The target is a bacterial anti-sigma factor antagonist.

Target sequence: MENKLKVKVSLIDDKICVLTIFGELTIFSNDFDLFVKEVNAYMKMGIFRFILDLTNLNYIDSSGIGVIIRLATNASKHNTKIITICNNAQVLRIFSVSNIDKILKFVKSVNEGLEFYNNDQGVSQ

Starting nanobody, numbered sequentially along the chain: DVQLVESGGGLVHPGGSLRLSCAASGRTSGLKGMGWFRQAPGKDREFVAAIVLNSDIEYYADSVQGRFTISRDNDKNSVYLQMNSLKPEDTAVYYCAASLSPLLLPLRGVYDYWGRGTQVTVSS

Every structure and every effect on binding described here comes from computation, not from experiment.

Is asparagine in place of the binder's Leu103 expected to increase affinity for the target? This leucine sits in the CDR3 loop, and its contacts are unknown because the starting design has no reliable modelled pose.

Prediction: No, a decrease is expected. The variant cannot be placed reliably either, so no contacts explain the result, though a polar amide may be a poor substitute for a hydrophobic side chain here. The starting design remains the running best.

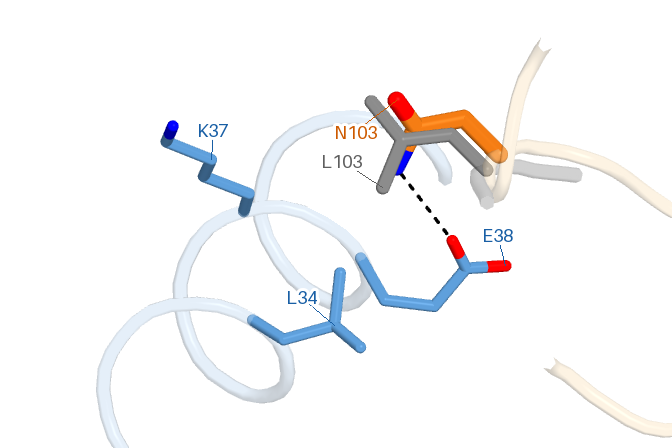
Asparagine (orange) in place of the binder's Leu103 (gray), with the target's Leu34, Lys37 and Glu38 (blue). Dashes in these pictures mark polar contacts in a single prediction; the text goes by what most predictions agree on, which may be fewer bonds.

Assume glutamate were introduced in place of the binder's Pro102, the neighbouring CDR3 residue, whose contacts are likewise unknown. Is binding predicted to drop?

Prediction: No, it's predicted to rise. The binder now takes up a defined pose, with Glu102 resting against the target's Leu34. Removing proline's rigid ring may let the loop settle, or glutamate itself may suit the site. Glu102 is carried forward.

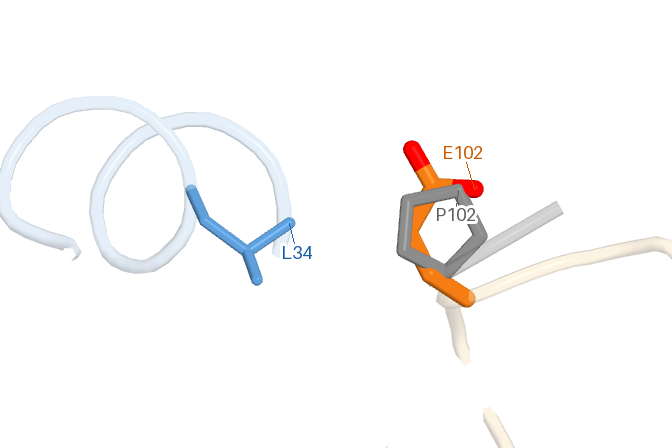
Glutamate in place of Pro102, with the target's Leu34.

In the running best, the binder's Leu103 lies against Lys37 and Glu38 on a target helix. Is the variant with phenylalanine in place of Leu103 a weaker or stronger partner?

Prediction: Much weaker, it appears, and the pose becomes uncertain. Phenylalanine is hydrophobic too, so that property alone seems insufficient, and leucine's size and shape probably matter. Leu103 stays.

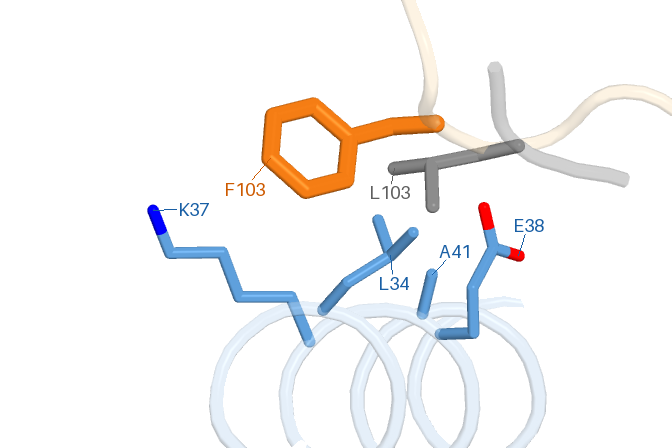
Phenylalanine in place of Leu103, with the target's Leu34, Lys37, Glu38 and Ala41.

The binder's Tyr59, in CDR2, touches the target's Val9 and Glu38 and forms a hydrogen bond with Glu38. Is phenylalanine in place of Tyr59 expected to increase affinity?

Prediction: Yes, a large increase is expected. Phe59 gives up the hydrogen bond but still touches both residues and adds the target's Tyr42. The binder's Ile57 also gains contact with the target's Val7 and Phe35. Without its hydroxyl, the ring probably sits more snugly between the target's strand and helix. Phe59 joins Glu102 in the running best.

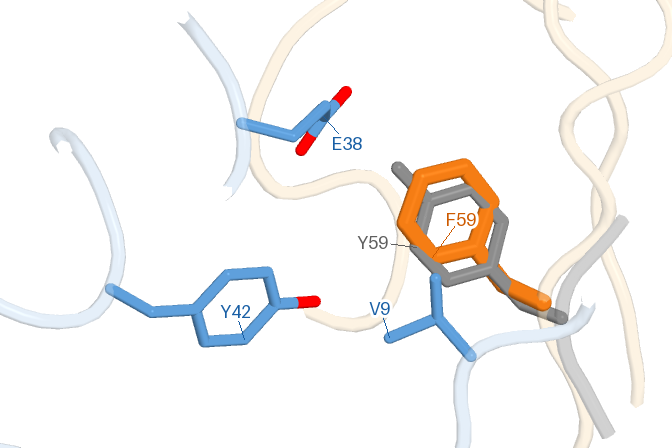
Phenylalanine in place of Tyr59, with the target's Val9, Glu38 and Tyr42.

Assume isoleucine were introduced in place of the binder's Leu107, a CDR3 residue that leans on the target's Met45. Is binding predicted to drop?

Prediction: Yes, it's predicted to drop sharply. Ile107 still touches Met45, but the binder's Leu104 loses its packing against the target's Ala41, Tyr42 and Met45, while the binder's Leu105 picks up the latter two. Isoleucine branches closer to the backbone than leucine does, which may push the loop into a less favorable arrangement. Leu107 is kept.

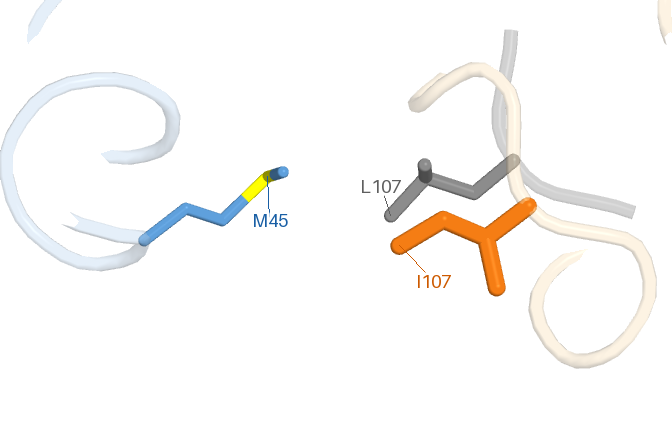
Isoleucine in place of Leu107, with the target's Met45.

The binder's Leu104, also in CDR3, nestles against the target's Ala41, Tyr42 and Met45 and makes a backbone hydrogen bond to Glu38. Is the variant with methionine in place of Leu104 a weaker or stronger partner?

Prediction: Far weaker, it appears. Met104 retains the hydrogen bond and the contacts with Ala41 and Met45, but loses Tyr42. Leucine's compact, forked tip probably fits this patch better than a slender, flexible chain does. The running best is unchanged.

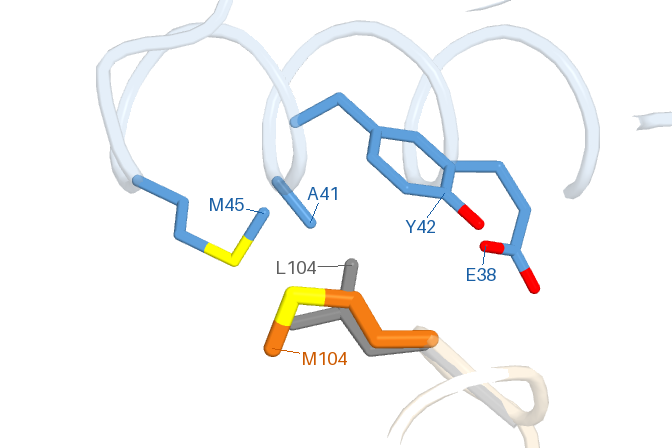
Methionine in place of Leu104, with the target's Glu38, Ala41, Tyr42 and Met45.

Is tyrosine in place of the binder's Glu102, which rests on the target's Leu34, expected to increase affinity?

Prediction: No, a large decrease is expected, and the model no longer settles on a pose. This suggests that glutamate's earlier gain involved more than removing proline. The ring may be too bulky, or the negative charge may be useful near the target's Lys37, although no salt bridge is modelled there. Glu102 stays.

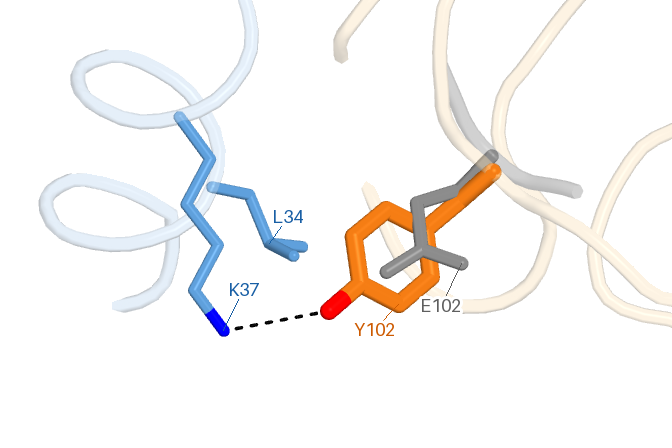
Tyrosine in place of Glu102, with the target's Leu34 and Lys37.

Assume lysine were introduced in place of the binder's Leu103, which lies against the target's Lys37 and Glu38. Is binding predicted to drop?

Prediction: Yes, it's predicted to drop steeply, with no dependable pose. Lysine could in principle pair with Glu38, but it would also bring a positive charge close to Lys37. Since asparagine and phenylalanine also fared worse, the likeliest reading is that the site suits a medium-sized aliphatic group lying along the carbon stems of those charged residues. Leu103 is retained.

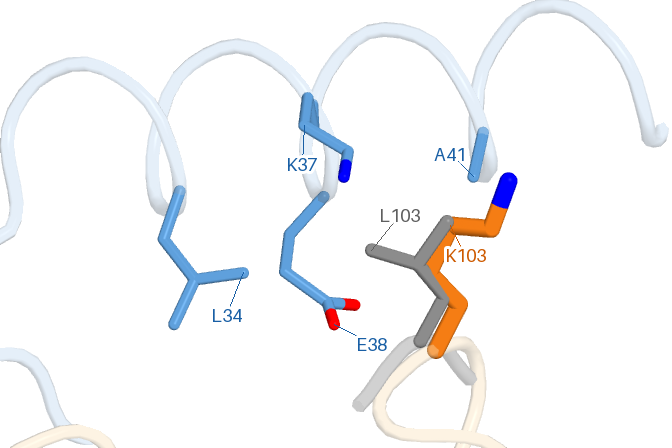
Lysine in place of Leu103, with the target's Leu34, Lys37, Glu38 and Ala41.

The binder's Ile57, in CDR2, touches a hydrophobic cluster formed by the target's Val7, Leu34 and Phe35. Is the variant with tyrosine in place of Ile57 a weaker or stronger partner?

Prediction: Much weaker, it appears. Tyr57 keeps those contacts and also reaches the target's Val9 and Glu38, and a close approach of like charges, the binder's Asp56 and the target's Asp31, disappears. These changes look helpful and do not explain the result. The larger ring may crowd the space beside the binder's Phe59. Ile57 stays.

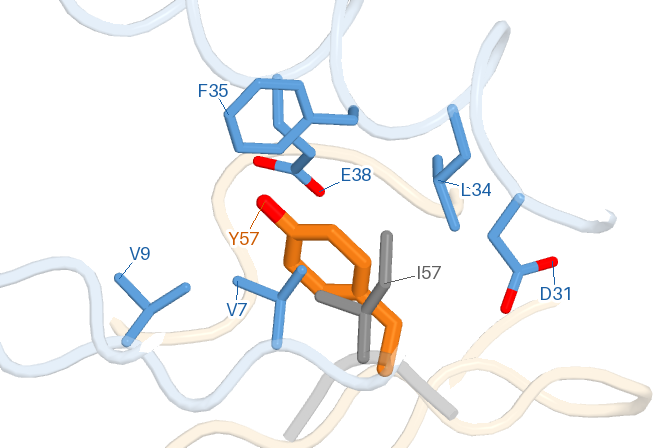
Tyrosine in place of Ile57, with the target's Val7, Val9, Asp31, Leu34, Phe35 and Glu38.

The binder's Pro106, in CDR3, only grazes the target's Tyr42. Is lysine in place of Pro106 expected to increase affinity?

Prediction: No, a large decrease is expected. The variant's position on the target is uncertain, so there are no contacts to interpret. A long, positively charged side chain may be hard to accommodate beside Tyr42. The edit is dropped.

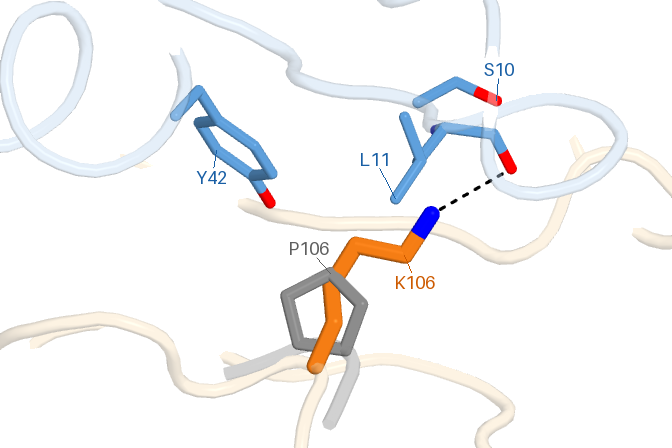
Lysine in place of Pro106, with the target's Ser10, Leu11 and Tyr42.

Assume instead that asparagine were introduced in place of the binder's Pro106, with its light touch on the target's Tyr42. Is binding predicted to drop?

Prediction: No, it's predicted to rise. Asn106 packs against Tyr42 and forms a hydrogen bond with it. Elsewhere, the binder's Ser55 meets the target's Asp31 and the binder's Asp56 no longer holds its charge close to that aspartate, although the binder's Ile57 loses the target's Phe35. A short, neutral amide seems to suit Tyr42 in a way that neither proline nor lysine does. Asn106 is carried forward with Phe59 and Glu102.

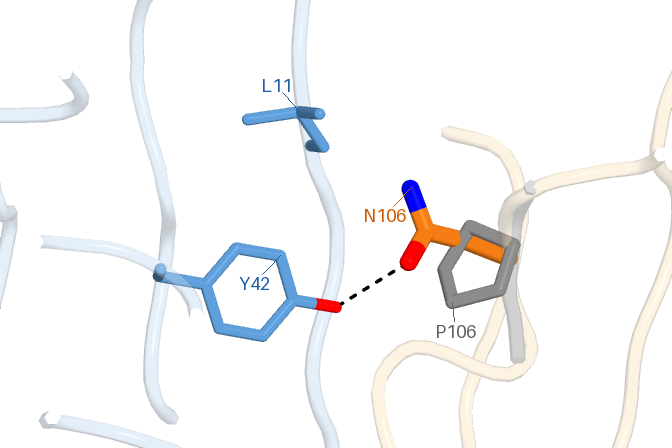
Asparagine in place of Pro106, with the target's Leu11 and Tyr42.

The binder's Phe59 contacts the target's Val9, Glu38 and Tyr42. With Asn106 now present, is the variant with tyrosine back in place of Phe59 a weaker or stronger partner?

Prediction: Weaker, it appears. Tyr59 keeps Val9 and regains the hydrogen bond to Glu38, but stops packing against Glu38 and Tyr42. The binder's Ile57 loses the target's Val7, and the binder's Asp56 again approaches the target's Asp31. As before, the hydrogen bond seems to be worth less than the packing it displaces. Phe59 stays.

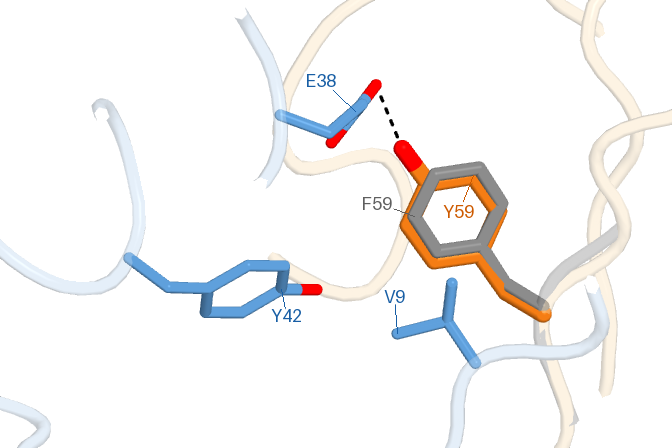
Tyrosine in place of Phe59, with the target's Val9, Glu38 and Tyr42.

Is leucine in place of the binder's Phe59, whose ring spans the target's Val9, Glu38 and Tyr42, expected to increase affinity?

Prediction: No, a large decrease is expected. Leu59 reaches only Val9. The binder's Ile57 and Asn106 lose their packing against the target's Val7 and Tyr42, respectively, and the like charges of the binder's Asp56 and the target's Asp31 draw close again. Leucine is probably too short to bridge strand and helix, so the site seems to call for a full ring without a polar tip. Phe59 is kept.

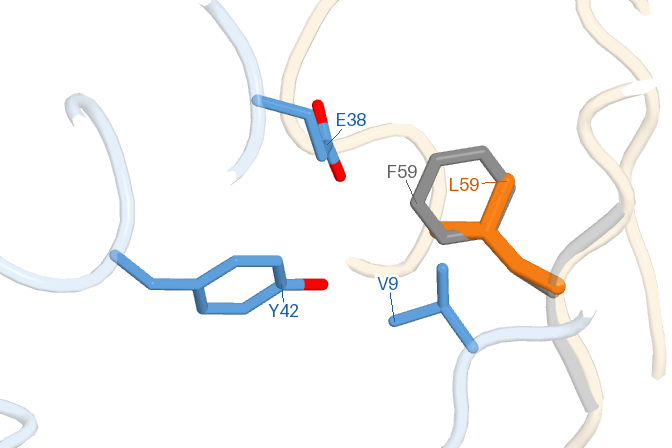
Leucine in place of Phe59, with the target's Val9, Glu38 and Tyr42.

Assume phenylalanine were introduced in place of the binder's Leu104, which sits against the target's Ala41, Tyr42 and Met45 with a backbone hydrogen bond to Glu38. Is binding predicted to drop?

Prediction: Yes, it's predicted to drop a long way, and no trustworthy pose emerges. The ring may be too broad for the patch. Together with the methionine result, this points to a preference for leucine's particular shape. Leu104 remains.

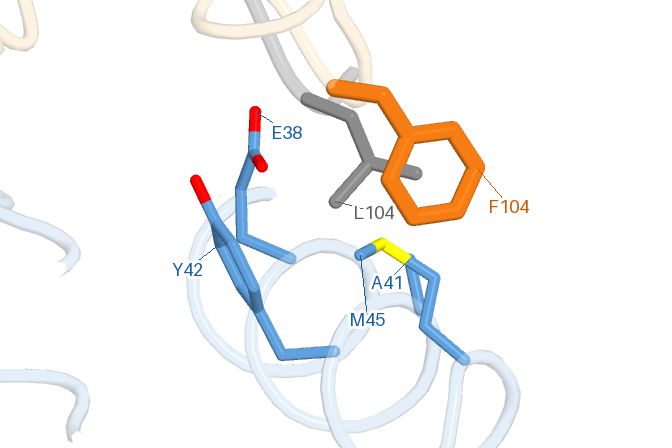
Phenylalanine in place of Leu104, laid onto the earlier design's pose, with the target's Glu38, Ala41, Tyr42 and Met45.

The binder's Asp56, in CDR2, touches the target's Lys6, pairs backbone to backbone with Val7 and makes a backbone hydrogen bond to Asp31. Is the variant with glutamate in place of Asp56 a weaker or stronger partner?

Prediction: Apparently neither. Glu56 preserves all these interactions, though the binder's Ile57 loses contact with the target's Val7. The hydrogen bonds here involve backbone, which may be why a slightly longer side chain of the same charge matters little. The running best keeps Asp56.

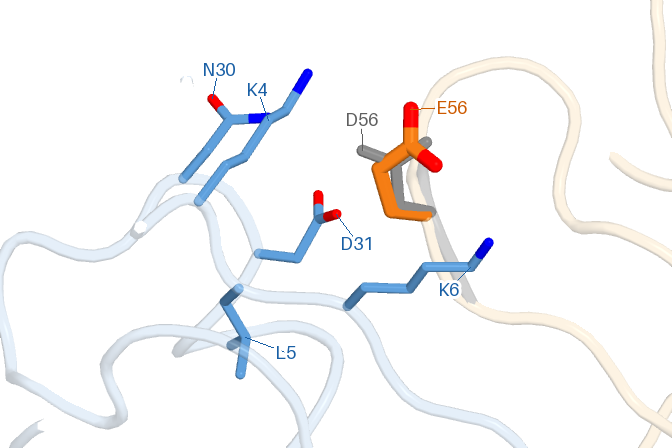
Glutamate in place of Asp56, with the target's Lys4, Leu5, Lys6, Asn30 and Asp31.

The best design overall has phenylalanine in place of Tyr59, glutamate in place of Pro102 and asparagine in place of Pro106. It is predicted to bind far better than the starting nanobody, and its interface is modelled with confidence.

Final sequence: DVQLVESGGGLVHPGGSLRLSCAASGRTSGLKGMGWFRQAPGKDREFVAAIVLNSDIEFYADSVQGRFTISRDNDKNSVYLQMNSLKPEDTAVYYCAASLSELLLNLRGVYDYWGRGTQVTVSS

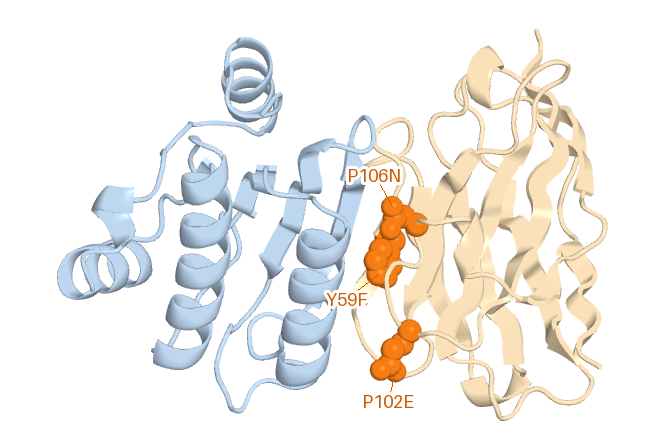
The whole final complex, with the target pale blue, the binder pale orange and the side chains that differ from the start shown as orange spheres.

The predictions favor a binder that grips both an exposed strand and the adjacent helix of this target. Along the strand, the binder's Asp56, Glu58 and Tyr60 pair their backbones with the target's Val7 and Val9, and Glu58 forms a salt bridge with the target's Lys6. Of these binder positions only 56 was varied, and it accepts either acidic residue. Between strand and helix, the favored side chains are isoleucine at binder position 57, against the target's Val7 and Leu34, and phenylalanine at 59, reaching the target's Val9, Glu38 and Tyr42.

On the helix, the predictions favor leucine at binder positions 103, 104 and 107, covering the target's Lys37, Glu38, Ala41, Tyr42 and Met45. They also favor glutamate at 102, beside the target's Leu34, and a short amide at 106 that can hydrogen-bond with Tyr42.

They argue against aromatic rings at binder positions 57, 102, 103 and 104, lysine at 103 or 106, asparagine at 103, and either a hydroxyl or a smaller side chain at 59. Even methionine at 104 and isoleucine at 107 are predicted to cost a great deal, so a close match in shape appears to matter more here than hydrophobicity alone.